# Mutating a nanobody against a HicB-like antitoxin

The binder covers a surface where strands, their connecting loops and the side of a helix meet. That surface belongs to the target, a bacterial protein containing a HicB-like antitoxin domain, and the binder is a 122-residue nanobody. All structures and effects described here are computed, and none is measured.

Target sequence: MARILVIIEKGENSYGAYSPDVPGCVAVGDTREEVEQLMKEALQEHLQMMREENLPLPQSQTEAEYMDIPLSA

Starting binder: QVQLVESGGGMVQPGGSLRLSCAASGFTVSTYLMSWVRRAPGKGPEWVSTILAGDTRTYYADSVKGRFTISRDNAKNTLYLQMNSLKPEDTALYYCARPNRGSGSPFGADYWGQGTQVTVSS

Folding the sequences together gives this model.
């Protein structure tokens, strides 16, 4: 089992997903739930192909954090 | 039946521009994720850019961000890559690819074109 950071972005009429640590692996869906599932499938396929090609699996080196930022008036 | 045919490559000096085209047949470009991938001499495949199906959202590799623009023309069923501020390290054979349904891995595309050569040298 691998832990991969996935970024989900809401667009005008859809959701997109990508991962900073797995460049080129992306998904699009009509709902957040759909794009999440599609991205999981894309990552599973991508990582499986890397293993079959004896390539090193990507390392989870990226973290994300929400920060509360004081703003001046 | 499904075909992707790249064109528009050539030789260009550093700082120059090229626009690559990928003519698609056998499917409708706007209904799939579409990607550009390149292979530099002596190197493995490198993902360049992806445009989402049914959306205007695009993604770029860090090495090309701000210089390259992916787009498509649905009336011509054609994918484009506008390449500006070209560098010698952009020298490669450029392929367009149709990844799997609804999601994309540059290593798992269902279909690829034959590629078009881009050479950037002084």
């Amino acid at each position: 089992m691998a832990r991969i950071l996935v970024i989900i972005e809401k667009g005008e009429n859809s959701y997109g997903a990508y991962s900073p640590d797995v460049p080129g692996c992306v998904a699009v869906g009509d709902t957040r739930e759909e794009v999440e599932q599609l991205m999981k499938e894309a990552l599973q396929e991508h990582l499986q192909m890397m293993r079959e090609e004896n390539l090193p699996l990507p390392q989870s080196q990226t973290e994300a954090e929400y920060m509360d930022i004081p703003l001046s008036a | 039946q499904v075909q992707l045919v790249e064109s528009g490559g050539g030789m260009v000096q550093p700082g120059g521009s090229l626009r690559l085209s990928c003519a698609a047949s056998g499917f409708t470009v706007s209904t799939y994720l579409m990607s550009w991938v390149r292979r530099a001499p002596g190197k493995g495949p490198e993902w360049v850019s992806t445009i989402l199906a049914g959306d205007t959202r695009t993604y770029y590799a860090d090495s090309v961000k701000g210089r390259f623009t992916i787009s498509r023309d649905n009336a011509k069923n054609t994918l484009y890559l506008q390449m500006n501020s070209l560098k010698p390290e952009d020298t490669a054979l450029y392929y367009c690819a149709r990844p799997n349904r609804g999601s994309g891995s540059p290593f798992g595309a269902d279909y690829w074109g034959q590629g078009t050569q881009v050479t950037v040298s002084s």

Numbering runs sequentially along each chain and follows no antibody scheme. Every mutation is in the binder, whose binding loops are CDR1, CDR2 and CDR3. Each variant is built on and compared with the baseline, the best design so far.

## Serine in place of Arg57, isoleucine in place of Tyr59, glutamine in place of Pro106

Arg57 and Tyr59 in CDR2 both bond with target Glu9, while Pro106 in CDR3 rests on target Gly24 and His46. Does this variant weaken or strengthen the association?

Prediction: It weakens it, and the baseline stays. No reliable bound arrangement emerges, so contacts cannot show which mutation is responsible.

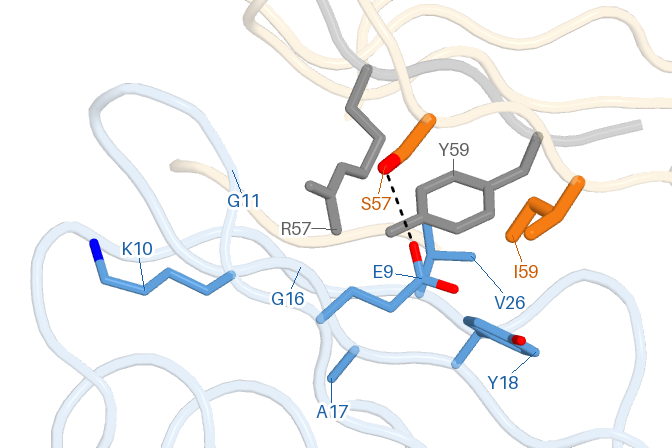
Isoleucine in place of Tyr59 and serine in place of Arg57 near target Glu9, Tyr18 and Val26, with old side chains gray, new ones orange and target residues blue. Only one of the repeated predictions is pictured each time, with dashes for its possible hydrogen bonds; the description keeps to bonds found in a majority of the models.

## Alanine in place of Gly104

Gly104 in CDR3 forms a backbone-to-backbone hydrogen bond with target Val26. What does alanine do to complex formation?

Prediction: Complex formation is about unaffected, and the baseline stays. The bond persists, suggesting that there is room for a methyl group.

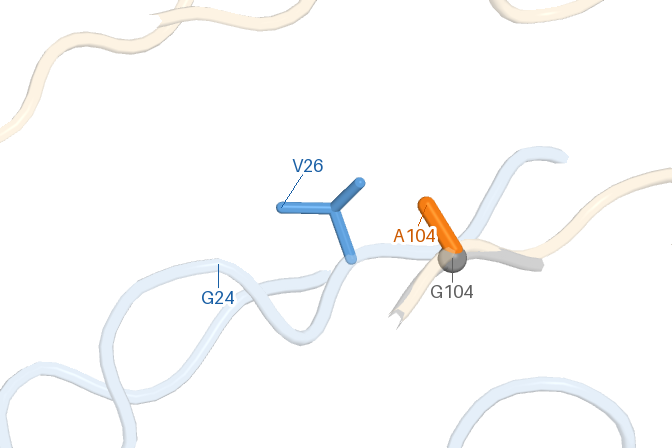
Alanine in place of Gly104, with target Gly24 and Val26.

## Histidine in place of Asp55, threonine in place of Ser105

Asp55 in CDR2 hydrogen-bonds to target Ser14, and Ser105 in CDR3 to target His46. Do these mutations reduce affinity?

Prediction: Yes, affinity seems to decrease, and neither is kept. The variant cannot be placed on the target with confidence, which leaves the cause unresolved.

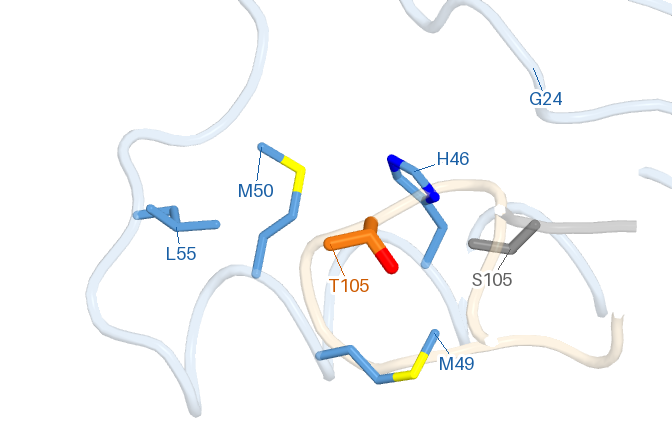
Threonine in place of Ser105, laid onto the earlier design's pose, with target His46 and Met49.

## Glutamine in place of Asp55, tryptophan in place of Phe107

Asp55 bonds to target Ser14, and Phe107 in CDR3 lies against target His46, Met49 and Met50. Does binding rise after these mutations?

Prediction: No, it falls, and the baseline stays. The bound geometry is again uncertain. Either larger side chain might fit poorly.

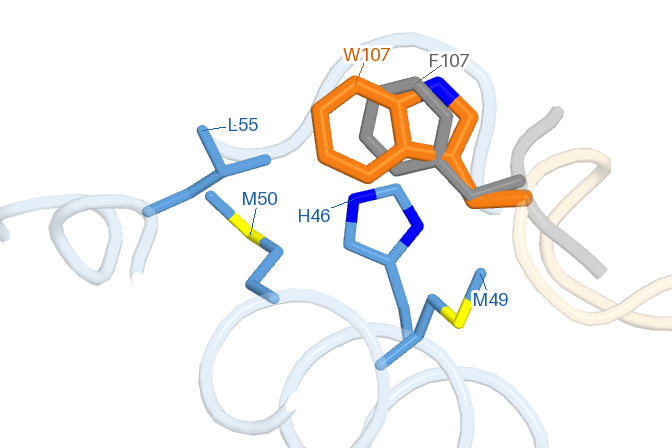
Tryptophan in place of Phe107, with target His46, Met49 and Met50.

## Lysine in place of Gly102, alanine in place of Gly104, isoleucine in place of Ser105

These CDR3 glycines pair with the backbone of target Val28 and Val26, and Ser105 bonds to target His46. Does this variant bind more tightly than the baseline?

Prediction: Yes, far more tightly, and it becomes the baseline. Both backbone bonds survive. Lys102 forms a salt bridge with target Glu34 and touches target Val28 and Leu38. Ile105 nestles among target Cys25, Ala42, Glu45 and His46, although binder Phe107 loses some packing.

Since Ala104 alone changes little, the gain probably comes from the charge pair, the added nonpolar burial against the helix, or both.

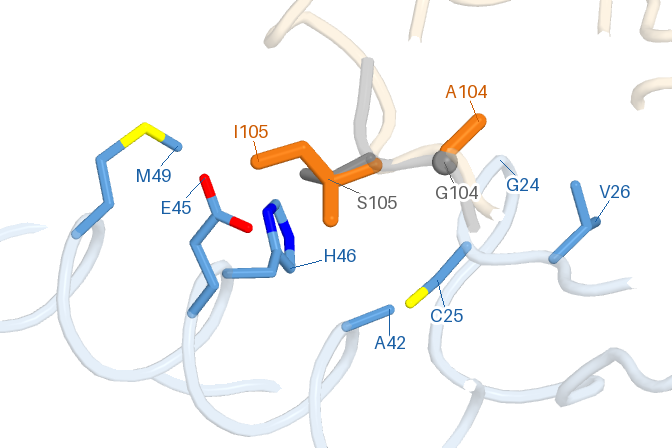
Isoleucine in place of Ser105 and alanine in place of Gly104, with target Cys25, Val26, Ala42 and His46.

## Leucine in place of Arg57

Arg57 lies against target Glu9 in a salt bridge. Does leucine weaken or strengthen the association?

Prediction: It strengthens it, and Leu57 joins the baseline. Leucine covers target Gly11, while binder Asp55 gains hydrogen bonds to the backbone of target Glu12 and Ser14. A shorter, nonpolar side chain may let CDR2 settle against this loop, outweighing the lost salt bridge.

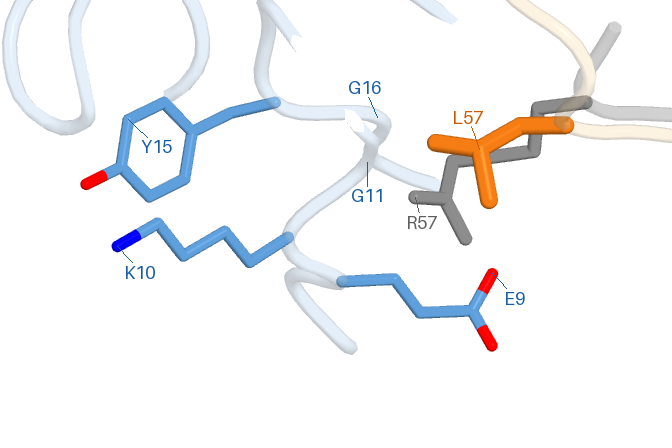
Leucine in place of Arg57, with target Glu9 and Gly11.

## Leucine in place of Pro106

Pro106 sits against target Gly24, Cys25 and His46. How does leucine affect complex formation?

Prediction: Complex formation is strongly disfavoured, so proline stays. Leu106 only grazes target Gly24 and His46. The proline ring probably supplies both a close fit and a backbone restraint that leucine lacks.

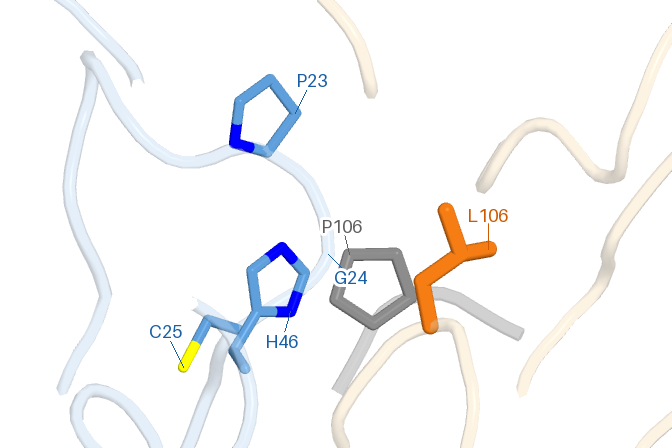
Leucine in place of Pro106, with target Gly24, Cys25 and His46.

## Isoleucine in place of Ser103, leucine in place of Ala109

In CDR3, Ser103 touches target Ala27, and Ala109 has no lasting target contact. Do these mutations reduce affinity?

Prediction: Yes, affinity seems to drop sharply, and neither is kept. Ile103 adds packing with target Leu38 and Ala42, while Leu109 still makes no steady contact. These contacts do not explain the loss, though Leu109 might disturb the loop's shape.

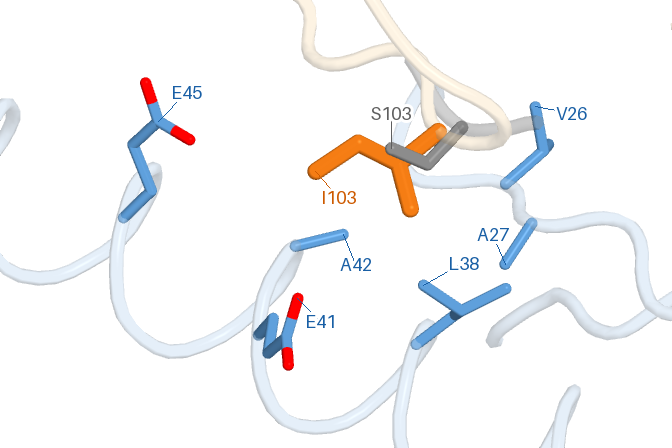
Isoleucine in place of Ser103, with target Ala27, Leu38 and Ala42.

## Threonine in place of Tyr59

Tyr59 hydrogen-bonds to target Glu9 and lies across target Tyr18 and Val26. Does binding rise with threonine?

Prediction: No, it falls steeply, so tyrosine stays. Thr59 loses the bond and scarcely reaches the other two residues, and binder Thr50 and Asp55 also lose contacts. Tyrosine apparently suits this site because its ring covers nonpolar surface while carrying a hydroxyl out to the acid.

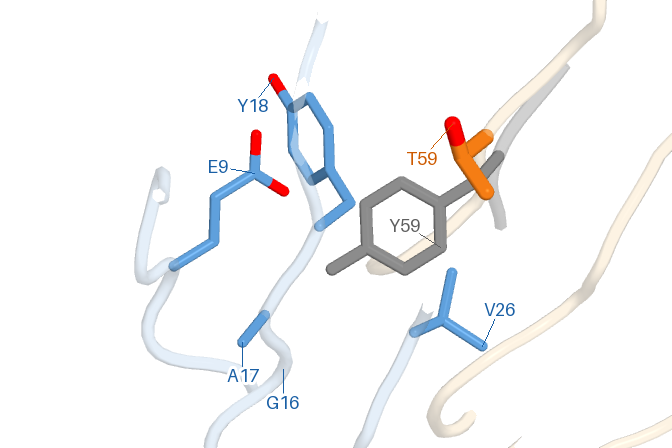
Threonine in place of Tyr59, with target Glu9, Tyr18 and Val26.

## Tryptophan in place of both Thr50 and Ser103

Thr50 in CDR2 touches target Val26, and Ser103 touches target Ala27. Does this variant bind more tightly than the baseline?

Prediction: No, binding is weaker, and the baseline stays. Trp50 adds a hydrogen bond to the backbone of target Gly24, and Trp103 spreads along the helix and bonds to target Glu41. The extra contacts do not account for the result, but accommodating such large rings may cause strain.

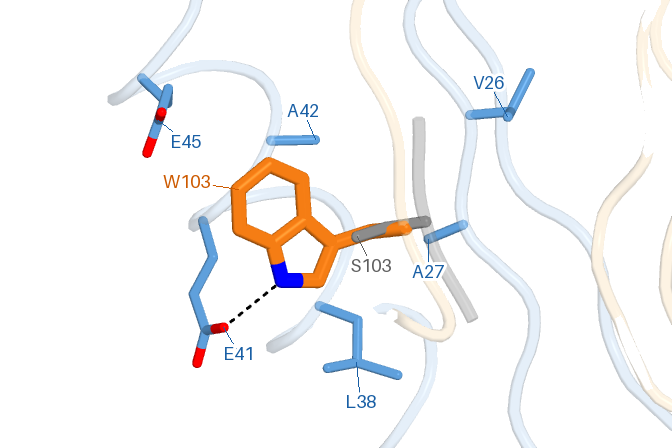
Tryptophan in place of Ser103, with target Ala27, Leu38, Glu41 and Glu45.

## Aspartate in place of Thr31, serine in place of Pro99

Neither Thr31 in CDR1 nor Pro99 in CDR3 touches the target consistently. Does this variant weaken or strengthen the association?

Prediction: It strengthens it, and both mutations enter the baseline. Neither new residue makes a steady contact, so the interface offers no explanation. An effect on loop shape is possible, and neither mutation can be credited alone.

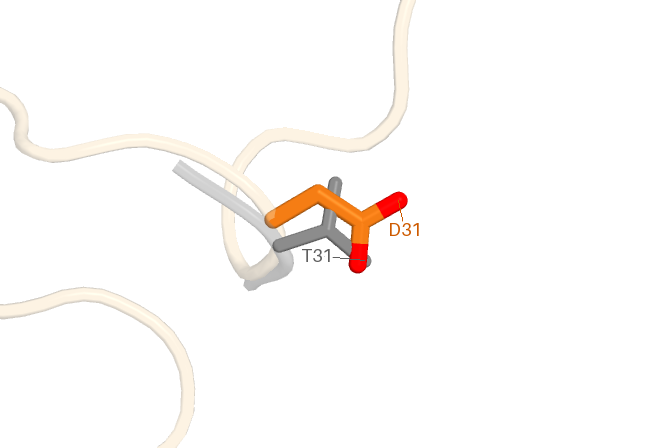
Aspartate in place of Thr31, with no target residue close enough to draw.

## Proline in place of Ala53, aspartate in place of Asn100, isoleucine in place of Ser103

Ala53 in CDR2 brushes target Val28, Asn100 in CDR3 now has no steady partner, and Ser103 touches target Ala27. What happens to complex formation?

Prediction: It is essentially unaffected, and the baseline stays. Pro53 presses on target Val28 and Ile103 reaches target Leu38 and Ala42, but binder Asp55 loses contacts with target Gly11 and Glu12. Gains and losses may cancel.

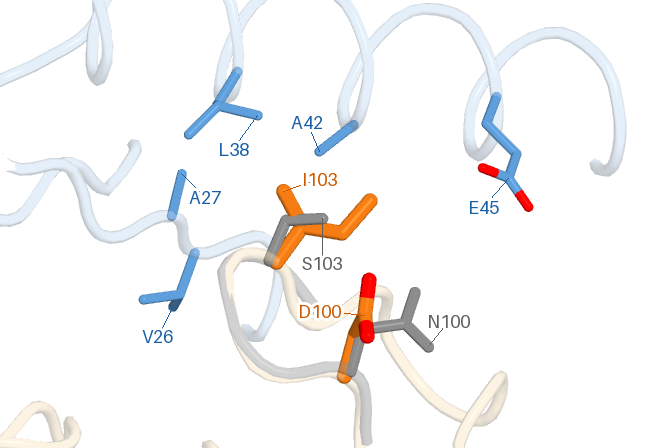
Isoleucine in place of Ser103 and aspartate in place of Asn100, with target Ala27, Leu38 and Ala42.

## Aspartate in place of Ser30, leucine in place of Pro106

Ser30 in CDR1 has no regular target contact, while Pro106 meets target Gly24, Cys25 and His46. Do these mutations reduce affinity?

Prediction: Yes, affinity seems to decrease, and neither is kept. Asp30 finds no partner and Leu106 again makes only glancing contact. Given the earlier single mutation, losing proline is the likely cause.

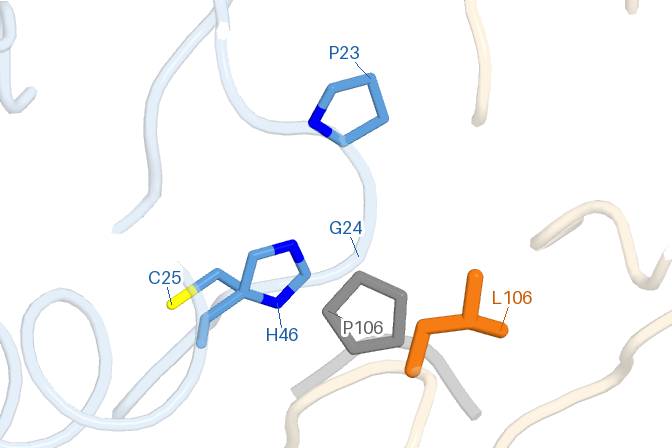
Leucine in place of Pro106, with target Pro23, Gly24, Cys25 and His46.

## Aspartate in place of Thr56, isoleucine in place of Ser103, leucine in place of Ala109

Thr56 in CDR2 grazes target Glu12, Ser103 touches target Ala27, and Ala109 has no steady contact. Does binding rise in this variant?

Prediction: No, it falls, and the baseline stays. Ile103 trades target Ala27 for Leu38 and Ala42, while Asp56 and Leu109 hold no lasting contacts. Both Ile103 variants predicted to bind more weakly also carry Leu109, which casts suspicion on that leucine without isolating it.

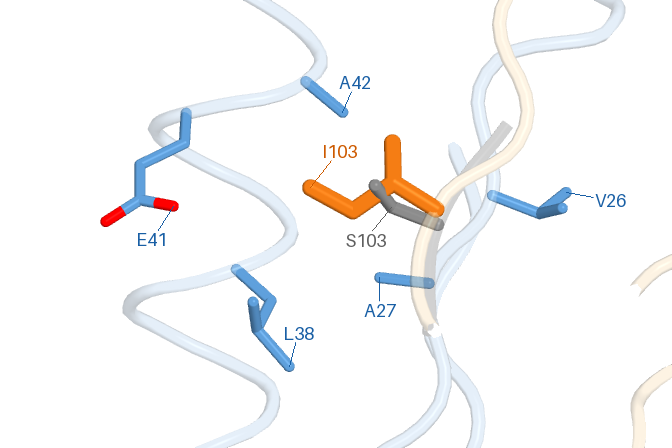
Isoleucine in place of Ser103, with target Ala27, Leu38 and Ala42.

## Proline in place of Ala53, alanine in place of Thr58, aspartate in place of Asn100

Ala53 brushes target Val28, while Thr58 in CDR2 and Asn100 lack steady contacts. Does this variant bind more tightly than the baseline?

Prediction: No, binding is essentially unchanged, and the baseline stays. Only Pro53 of the three engages the target, at Val28. Any benefit may be offset as binder Leu52 leaves target Val26 and binder Asp55 nears the like charge of target Glu12.

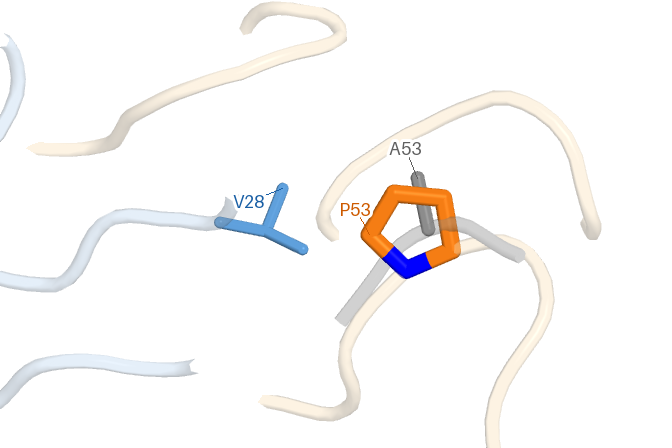
Proline in place of Ala53, with target Val28.

## Glutamate in place of Asp55, threonine in place of Tyr59, glycine in place of Ser103

Asp55 bonds to the backbone of target Glu12, Asn13 and Ser14, and to the Ser14 side chain. Tyr59 engages target Glu9, Tyr18 and Val26, and Ser103 touches target Ala27. How does complex formation respond?

Prediction: It is strongly disfavoured, and the baseline stays. Glu55 holds only target Ser14, Thr59 holds only target Tyr18, and Gly103 makes faint contact. Thr59 alone is already predicted to be very costly, and the lost bonds to the loop backbone may add to the damage.

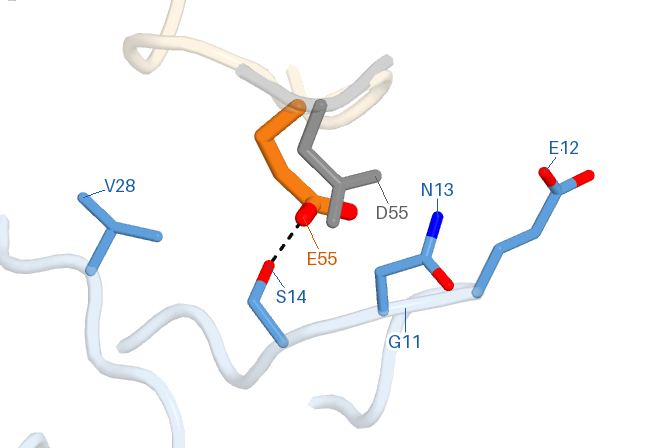
Glutamate in place of Asp55, with target Gly11, Glu12, Asn13 and Ser14.

## Which design is best overall?

The best design carries Asp31, Leu57, Ser99, Lys102, Ala104 and Ile105. It is predicted to bind far better than the starting binder, with a confidently modelled interface.

Final binder: QVQLVESGGGMVQPGGSLRLSCAASGFTVSDYLMSWVRRAPGKGPEWVSTILAGDTLTYYADSVKGRFTISRDNAKNTLYLQMNSLKPEDTALYYCARSNRKSAIPFGADYWGQGTQVTVSS

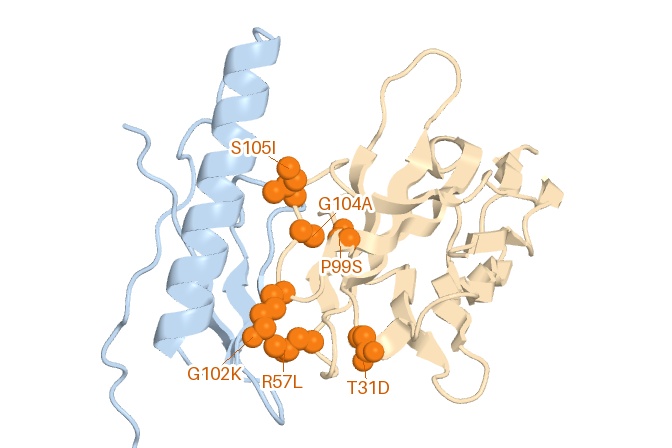
The whole final complex, with the target pale blue, the binder pale orange and side chains that differ from the start as orange spheres.

## What does this target want from a binder?

The predictions favour a CDR3 whose backbone, at positions 102 and 104, pairs with target Val28 and Val26. Glycine or alanine serves at 104. Lysine at 102, facing target Glu34, and a branched nonpolar residue at 105, against the helix, are favoured together. Position 106 prefers proline, fitted against target Gly24, Cys25 and His46.

In CDR2, they favour tyrosine at 59 to span target Glu9, Tyr18 and Val26, and leucine over arginine at 57. The short aspartate at 55 appears suited to the loop around target Ser14, although its replacements are never tested alone. Binder Leu33, Thr50 and Leu52 cover target Val26, and framework Trp47 covers target Pro23 and Gly24.

The predictions argue against shrinking Tyr59 or replacing Pro106 and, less certainly, against leucine at 109 or paired tryptophans at 50 and 103. Bulk at 103 adds contacts, yet no variant carrying it improves predicted binding.